Editing a nanobody against pyrroloquinoline quinone biosynthesis protein C

The target, pyrroloquinoline quinone (PQQ) biosynthesis protein C from Paraburkholderia: MTETMERTMSSGLWEAEQVFKDRIRAHPFIVSCRAGTMRIETLRHFLAQHAKYSGHFTRYLTALMSNLQTQGDCMALAENLLEEFGLDESGSVSHAELYRTMLRNLGVDAEAEKTLPETQNLIDMMYMQCRHTDHARGLGALCLGAEAIVPELYSGILDGFMKAGVSPDHLMFFSLHIGCDDRHAETMRQIMCRLAETDNARSIAMISAGEAVVNARLRLLDALEAR

The starting nanobody, numbered sequentially along its chain: EVQLQASGGGLVQPGGSLRLSCAASGITVSDVVMSWYRQAPGKQREVVATIFVFGLTLYQDSVEGRFTISRDMAKNTVYLQMNSLKPEDTAVYFCNAMYSDDLDIQYWGQGTQVTVSS

Structure prediction before any mutation:
């Protein structure tokens, strides 16, 4: 941790990550989850909408990879991709399969729900950034806007479900990602820190892309809370 | 229509100070990423300071500790306070606005000349 992010502190990447985590933590949706006042039906709607967004995750990642400038960077992210497919050495289930099992256990039919405009906007924003030929934008979007904020987002959602009476045994998707996912963000942080050392404009692109995704995510949380 | 009007450049001796202003119309400076760039003769334009929508500031290593970017929401204006100026800071300075959720759209002001010379 300290070598990659904090040794390149002039880039602003670490500060931005902390601000984005703080914005997730402070959002009324997450505050209500941690307070035990979030309705179970609202949490179920979150799962259904989040499924629509996260179902594209390997495509976001491969879109970013198509714009990386070196084979080494592509290979580094290929390990993340294999893990998402469940093709890594651990013999794990794909992340998509793990999510589907959670939906079944909680009685959520994501395909029966219509995609909210805010969900579609989050999907579109992630694709726009990851497909951009300046790979700094896709890196910022996937790292700062997604992987790095996962501990705050998922721990809040997990708390909300548990306080609504859901057994931890039905929430494995969240607990596994909270406990194990920092490797994916760390791989991206290493590439981002290297880019930031060579060009401050790259830091601006990375941080701006991350902010755009966080904003889109917070708007989705707003929409879910209002229902 | 978006307009960015940069001003405040001039001639100053080494060690001196200048304050650049970028007055914006057609956008709100707190809704966009605002940056100051500079371009010296024969060199590429480079970013020297940025303030993000959420308030984080970022500086080029060569100006950190000497330059400060700030916003005045009431005047819809972004400033660059430049202290301890060096001959190497001589350049045309430009302000830039960029929406964080549309990276293909940027707005540029006209340049303002800063010359640091004894």
């Amino acid at each position: 941790m300290t070598e990659t992010m904090e040794r390149t502190m002039s880039s602003g990447l670490w500060e931005a990550e902390q601000v984005f985590k703080d914005r997730i933590r402070a959002h009324p949706f997450i505050v209500s989850c941690r307070a035990g006042t979030m309705r179970i039906e609202t949490l179920r709607h979150f799962l259904a909408q989040h499924a629509k967004y996260s179902g594209h995750f390997t495509r976001y990642l491969t879109a970013l990879m198509s714009n990386l400038q070196t084979q080494g960077d592509c290979m580094a992210l290929a390990e993340n991709l294999l893990e998402e497919f469940g093709l890594d050495e651990s013999g794990s289930v794909s992340h998509a399969e793990l999510y589907r099992t959670m939906l079944r256990n909680l009685g959520v039919d994501a395909e029966a729900e219509k995609t909210l405009p805010e969900t579609q906007n989050l999907i579109d924003m992630m694709y726009m950034q990851c497909r951009h030929t300046d790979h700094a934008r896709g890196l910022g979007a996937l790292c700062l806007g997604a992987e790095a904020i996962v501990p705050e987002l998922y721990s809040g959602i997990l708390d909300g479900f548990m306080k609504a009476g859901v057994s931890p045994d039905h929430l494995m998707f969240f607990s596994l990602h909270i406990g194990c996912d920092d490797r994916h963000a760390e791989t991206m942080r290493q590439i981002m820190c290297r880019l930031a050392e060579t060009d401050n404009a790259r830091s601006i692109a990375m941080i701006s892309a991350g902010e755009a995704v966080v904003n889109a995510r917070l708007r989705l949380l707003d929409a879910l809370e209002a229902r | 229509e978006v307009q960015l009007q940069a001003s405040g450049g001039g001639l100053v001796q080494p060690g001196g100070s200048l304050r650049l202003s970028c007055a914006a119309s057609g956008i709100t400076v707190s809704d966009v990423v605002m940056s100051w760039y500079r371009q010296a003769p024969g060199k590429q334009r480079e970013v020297v300071a940025t303030i993000f929508v959420f308030g984080l500031t970022l500086y080029q290593d060569s100006v950190e500790g000497r330059f400060t970017i700030s916003r005045d929401m009431a005047k819809n204006t972004v400033y660059l306070q430049m202290n301890s100026l060096k001959p190497e800071d001589t350049a045309v300075y430009f302000c830039n606005a960029m929406y964080s959720d549309d990276l293909d759209i940027q707005y540029w002001g006209q340049g303002t000349q800063v010359t640091v010379s004894s």

The structures and binding effects described here may be plausible, but all are computed and none is measured.

Round 1. Q: Binder Val53, in CDR2, rests against target Glu211. What does Val53Pro do? A: The modelled interface improves, and this becomes the working design. Proline keeps the same contact, so the contacts leave the gain unexplained. Its ring may steady the loop in this version of the binder.

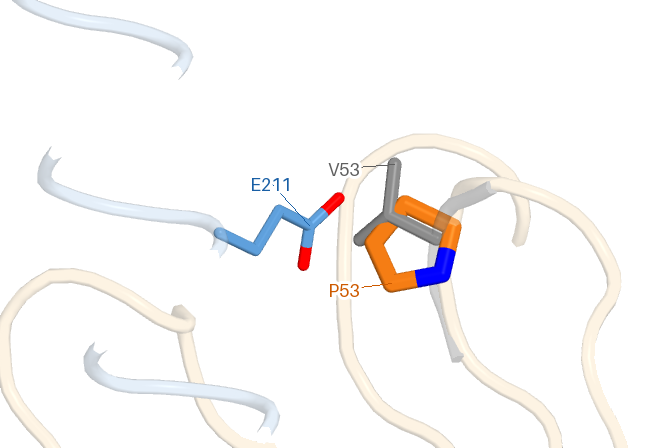
Val53Pro beside target Glu211, with the old side chain gray, the new one orange and the target blue. In every panel, a dashed line is a polar contact in that particular model; the text follows the consensus of the predictions, so the two can differ.

Round 2. Q: With binder Pro53 against target Glu211, how does Pro53Tyr fare? A: The calculation disfavors it, and proline stays. Tyrosine hydrogen-bonds to target Glu211 and Asn215, but binder Phe54 loses target Ile207. The bulky ring probably disturbs its neighbor more than the new bonds repay.

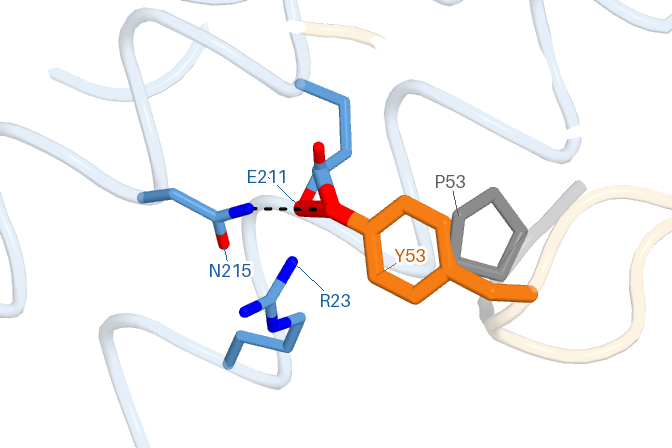
Pro53Tyr with target Arg23, Glu211 and Asn215.

Round 3. Q: Binder Thr50, in CDR2, meets target Ile204, and Ser100, in CDR3, meets target Ser208. What follows from Thr50His with Ser100Gly? A: The modelled interface deteriorates sharply, and both edits are dropped. His50 touches target Met9 and Ile204, while Gly100 only grazes the surface. The binder shifts, and its framework Val47 leaves target Asn200, Ala201 and Ile204. Crowding by histidine or looseness from glycine could be responsible.

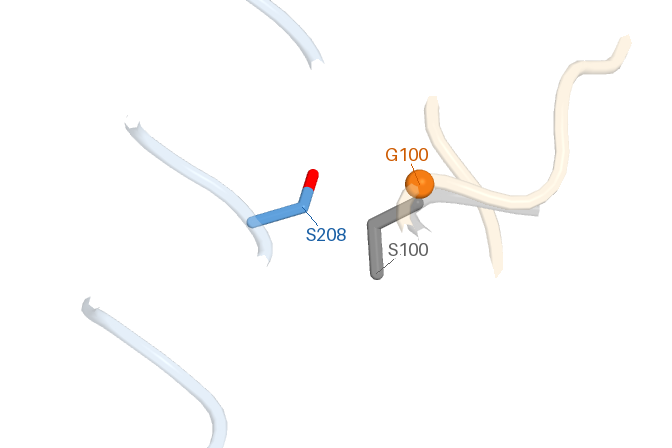
Ser100Gly near target Ser208, with the old binder laid onto the new pose.

Round 4. Q: Binder Leu58, in CDR2, brushes target Ser11, Gly12, Ser203, Ile204 and Ile207. Does Leu58Ile matter? A: The calculation is essentially indifferent, so leucine remains. Isoleucine makes similarly faint contacts, suggesting that neither shape fits closely here.

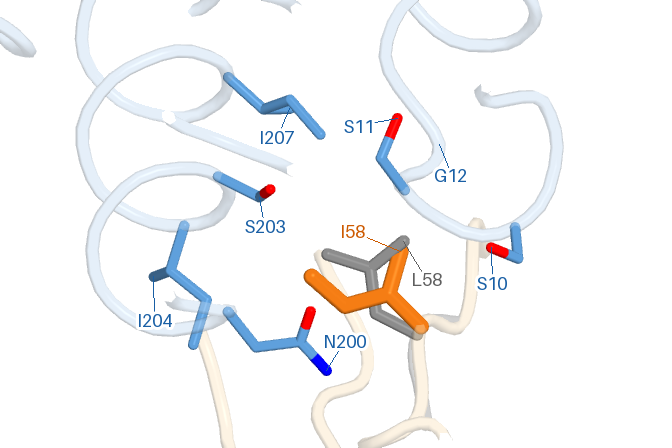
Leu58Ile among target Ser10, Ser11, Gly12, Asn200, Ser203, Ile204 and Ile207.

Round 5. Q: Binder Pro53 touches target Glu211, and Asp101, in CDR3, touches target Met125. What about Pro53Lys with Asp101Ser? A: The pair is strongly disfavored by the calculation and is discarded. Lysine lies against Glu211 without forming a salt bridge, and serine only skims Met125 and its surroundings. An unpaired charge and thinner packing may both contribute.

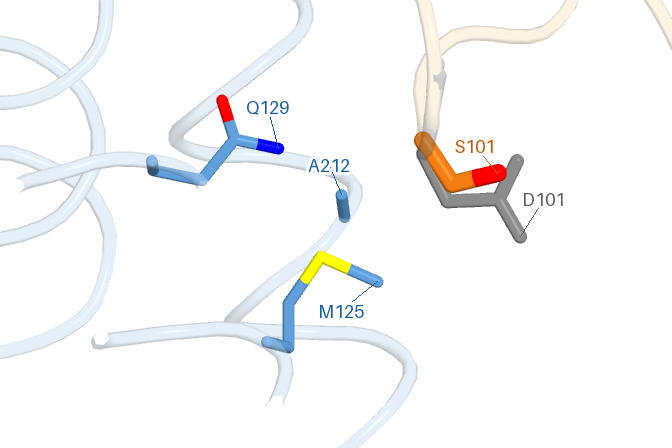
Asp101Ser with target Met125, Gln129 and Ala212.

Round 6. Q: Binder Ser35, in CDR1, scarcely reaches target Ile204. What does Ser35Ile bring? A: The modelled interface is about as good as before, and serine is retained. Isoleucine settles against Ile204, but binder Val47 loses target Asn200 and Ala201, so gain and loss may cancel.

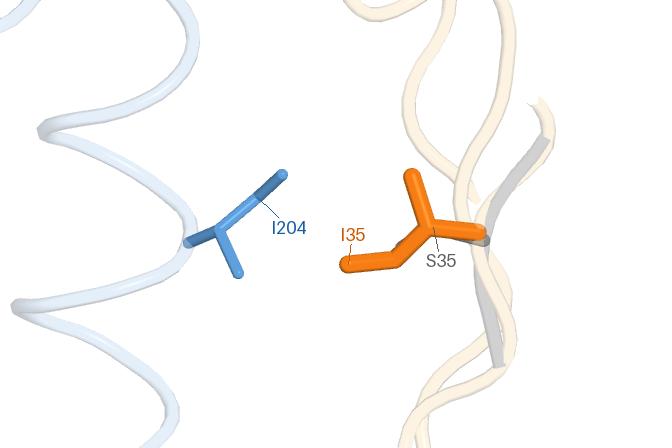
Ser35Ile beside target Ile204.

Round 7. Q: Binder Leu103, in CDR3, lies against target Arg137, Ala205 and Ser208. How is Leu103Val received? A: It is neither favored nor disfavored, and leucine stays. Valine gives up Ala205 and Ser208 but holds Arg137, adding a backbone hydrogen bond to it. The trade appears roughly even.

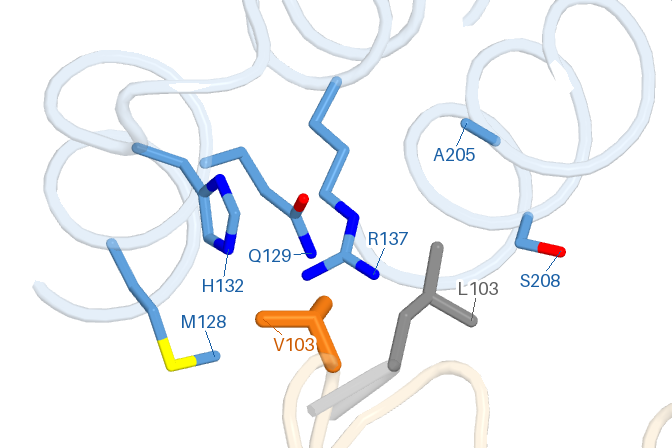
Leu103Val with target Met128, Gln129, His132, Arg137, Ala205 and Ser208.

Round 8. Q: Binder Ser35 grazes target Ile204, and Pro53 rests on target Glu211. What happens with Ser35Phe and Pro53Ala? A: The modelled interface deteriorates, so neither is kept. Phenylalanine reaches Ile204, but binder Val47 loses that residue and two others nearby, while alanine hardly meets Glu211. The ring may displace the framework, though the smaller residue at 53 could also cost something.

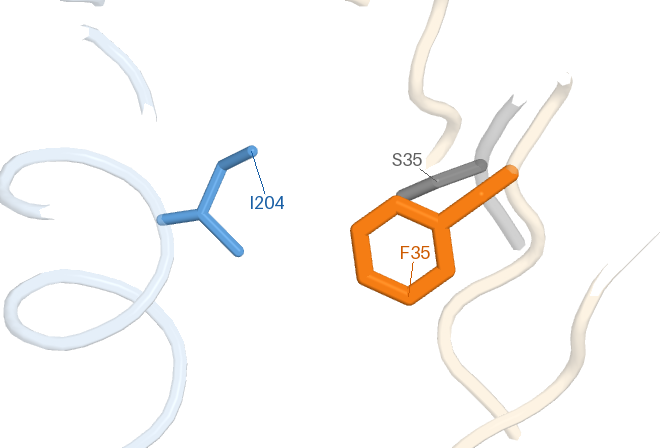
Ser35Phe beside target Ile204.

Round 9. Q: Binder Phe54, in CDR2, nestles among target Ala16, Val19, Phe20, Ile207 and Glu211, and Ser100 touches target Ser208. How do Phe54Tyr and Ser100Ala fare? A: The calculation disfavors them, leaving the working design unchanged. Tyrosine retains only Glu211. Alanine touches Ser208 and Glu211, and binder Asp101 loses target Met125. The added hydroxyl plausibly suits the oily patch poorly, although its effect is not isolated.

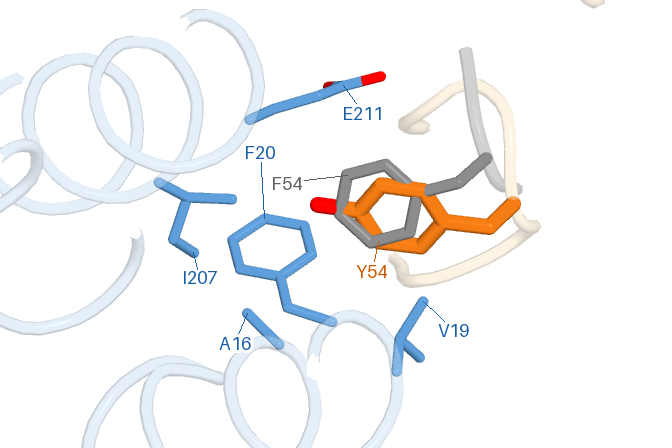
Phe54Tyr with target Ala16, Val19, Phe20, Ile207 and Glu211.

Round 10. Q: Binder Ser100 meets target Ser208, and Asp101 meets target Met125. What comes of Ser100Asn with Asp101Trp? A: The calculation favors the pair, and both enter the working design. Asparagine contacts target Ser208 and Ala212 and hydrogen-bonds to Glu211. Tryptophan covers target Met125 and Met128, with a backbone hydrogen bond to Gln129. An aromatic ring should suit methionines better than a carboxylate does, but the credit cannot be divided between the edits.

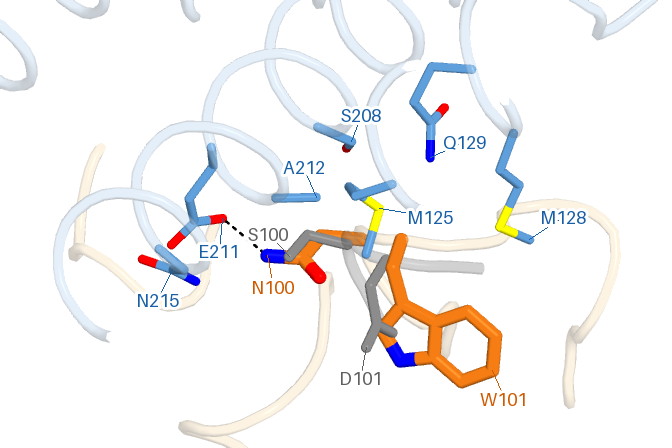
Ser100Asn and Asp101Trp with target Met125, Met128, Gln129, Ser208, Glu211, Ala212 and Asn215.

Round 11. Q: Binder Asn100 engages target Ser208, Glu211 and Ala212, while Leu103 lies on target Arg137, Ile204, Ala205 and Ser208. What do Asn100Arg and Leu103Arg do? A: The modelled interface deteriorates badly, and both are rejected. Arg100 finds no stable partner, Arg103 only brushes target Asp134 and Arg137, and CDR2 loses contacts too. These long, charged side chains probably fit poorly, and Arg103 may be repelled by Arg137.

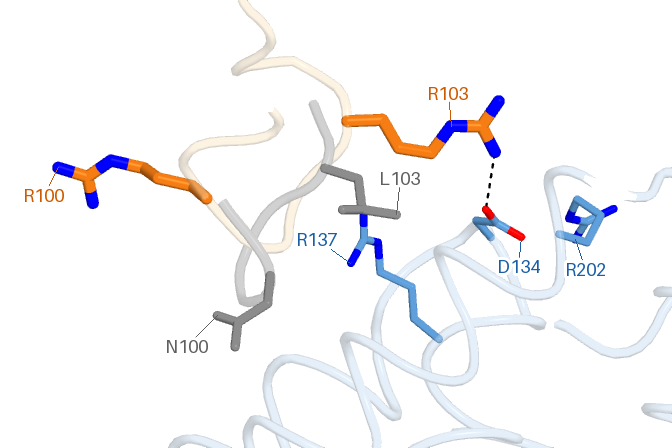
Asn100Arg and Leu103Arg with target Asp134, Arg137 and Arg202, the old binder laid onto the new pose.

Round 12. Q: Binder Phe54 still sits among target Ala16, Val19, Phe20, Ile207 and Glu211, and Asp102, in CDR3, grazes target Arg137. What about Phe54Met with Asp102Glu? A: This combination is disfavored by the calculation and set aside. Methionine gains a backbone hydrogen bond to Glu211 but loses Ala16 and Ile207, and glutamate remains peripheral. A flexible chain may fill the patch less well than a flat ring.

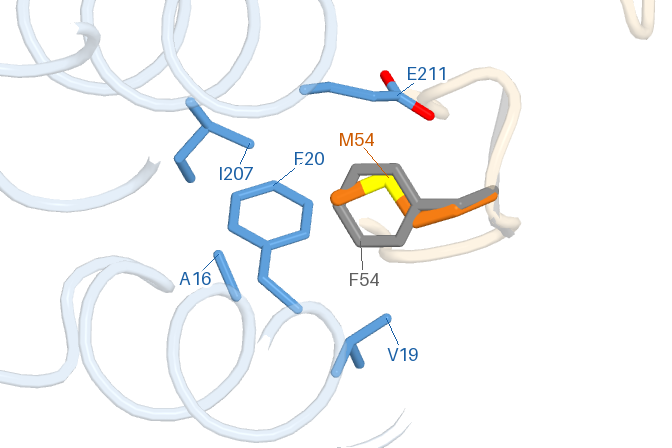
Phe54Met with target Ala16, Val19, Phe20, Ile207 and Glu211.

Round 13. Q: Binder Phe52, in CDR2, covers target Ile204 and Ile207, and Pro53 touches target Glu211. How do Phe52Val and Pro53Thr turn out? A: The modelled interface deteriorates, and neither edit is carried forward. Threonine hydrogen-bonds to Glu211, but valine loses Ile204 and scarcely reaches Ile207. Uncovering the isoleucines is a likely cost, though threonine may share the blame.

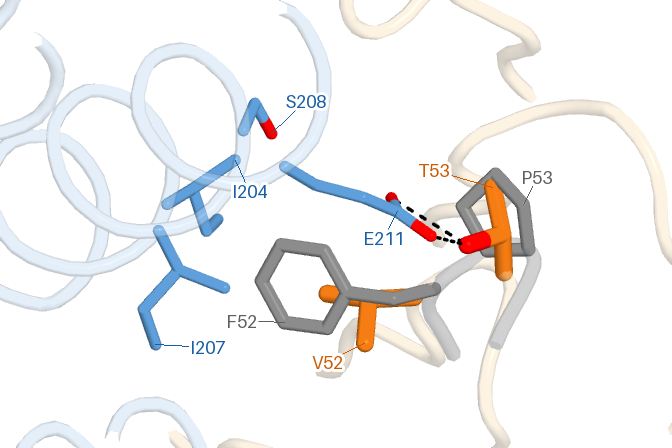
Phe52Val and Pro53Thr with target Ile204, Ile207, Ser208 and Glu211.

Round 14. Q: Binder Pro53 rests on target Glu211, and Asp104, in CDR3, hydrogen-bonds to target His132. What results from Pro53Val with Asp104Ser? A: The modelled interface improves, and the working design takes both. Ser104 has no lasting contact, but Val53 and Phe54 now make backbone hydrogen bonds to Glu211. Phe54 trades target Ala16 and Ile207 for Arg23 and Val214. Valine restores the backbone NH that proline lacks, which may help the loop settle. Since proline is favored in round 1, the preference may depend on the edits in CDR3.

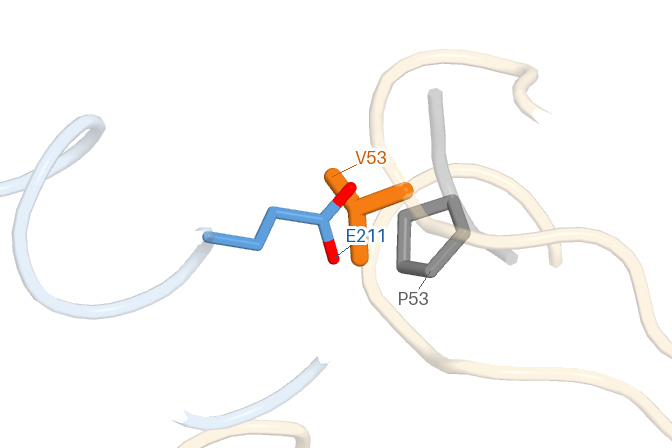
Pro53Val beside target Glu211.

Round 15. Q: Binder Phe54 contacts target Val19, Phe20, Arg23, Glu211, Val214 and Asn215. Trp101 covers target Met125 and Met128, with backbone hydrogen bonds to Gln129 and Arg137. What do Phe54Glu and Trp101Asp do? A: The calculation strongly disfavors them, and both rings stay. Glu54 forms a salt bridge with Arg23 and a hydrogen bond to Asn215, but abandons the nonpolar residues. Asp101 makes only faint contacts, and the binder shifts. The new polar bonds apparently cannot replace two areas of hydrophobic packing.

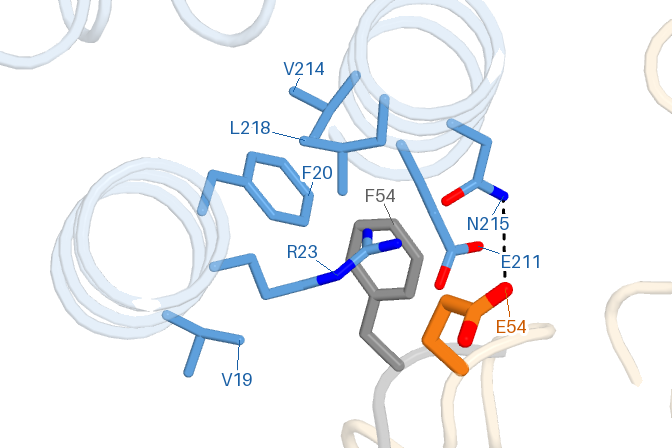
Phe54Glu with target Val19, Phe20, Arg23, Glu211, Val214, Asn215 and Leu218.

Round 16. Q: Binder Ser35 now has no stable contact, while Val53 touches target Glu211 and bonds to it through the backbone. How do Ser35Tyr and Val53Pro fare? A: The modelled interface deteriorates greatly, so the working design stands. Tyrosine reaches target Ile204 as binder Val47 loses it, echoing round 8. Proline forfeits the hydrogen bond, and binder Phe54 leaves target Arg23 and Val214 for Ile207. Either disturbance could account for the decline.

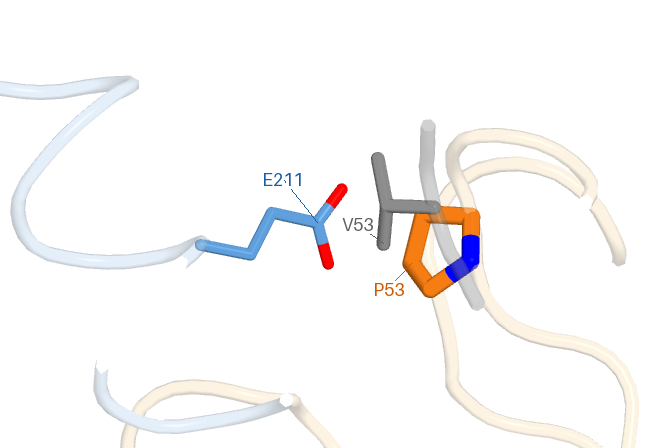
Val53Pro beside target Glu211.

Round 17. Q: Binder Leu56, in CDR2, lies against target Glu15, Ala16 and Ile207. What does Leu56Phe change? A: The calculation shows no clear preference, and leucine is kept. Phenylalanine holds those contacts and adds target Val19 and Phe20. Binder Phe54 already covers both, which may be why the addition brings little.

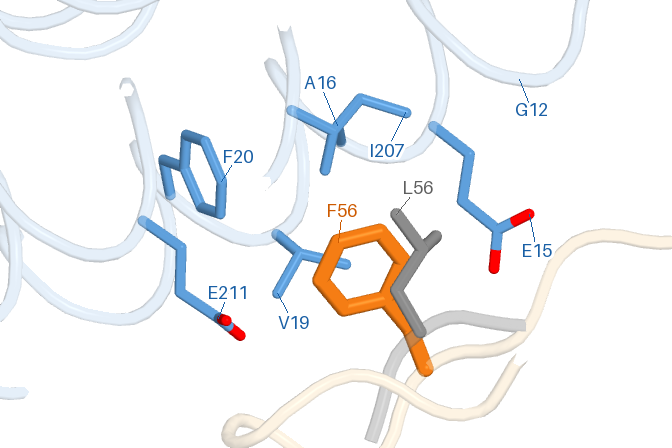
Leu56Phe with target Gly12, Glu15, Ala16, Val19, Phe20, Ile207 and Glu211.

The best design is the one from round 14, which differs from the start by Ser100Asn, Asp101Trp and Asp104Ser. The calculation favors it greatly over the starting nanobody, and its interface is predicted with confidence.

Its sequence: EVQLQASGGGLVQPGGSLRLSCAASGITVSDVVMSWYRQAPGKQREVVATIFVFGLTLYQDSVEGRFTISRDMAKNTVYLQMNSLKPEDTAVYFCNAMYNWDLSIQYWGQGTQVTVSS

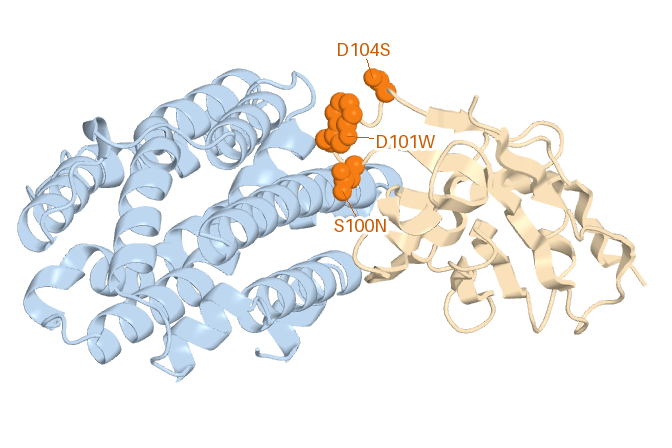
The final complex, with the target pale blue, the binder pale orange and the side chains that differ from the start as orange spheres.

What does this target want from a binder? The predictions favor hydrophobic cover on its helices: binder Phe52 over target Ile204 and Ile207, Phe54 against target Val19, Phe20 and Val214, and Trp101 over target Met125 and Met128. Around target Glu211, they favor a compact nonpolar residue at binder position 53, backbone hydrogen bonds from 53 and 54, and a neutral hydrogen-bonding side chain such as asparagine at 100. Binder positions 56, 58 and 103 tolerate the similar hydrophobic residues tried, and the side-chain bond from Asp104 appears dispensable.

The predictions argue against charges replacing the rings at binder positions 54 and 101, arginines at 100 and 103, long side chains at 53, and aromatic bulk at 35, where it seems to displace binder Val47. Most of that evidence comes from paired edits, so the individual preferences remain inferences. A new hydrogen bond or salt bridge is seldom favored here when it comes at the expense of nonpolar packing.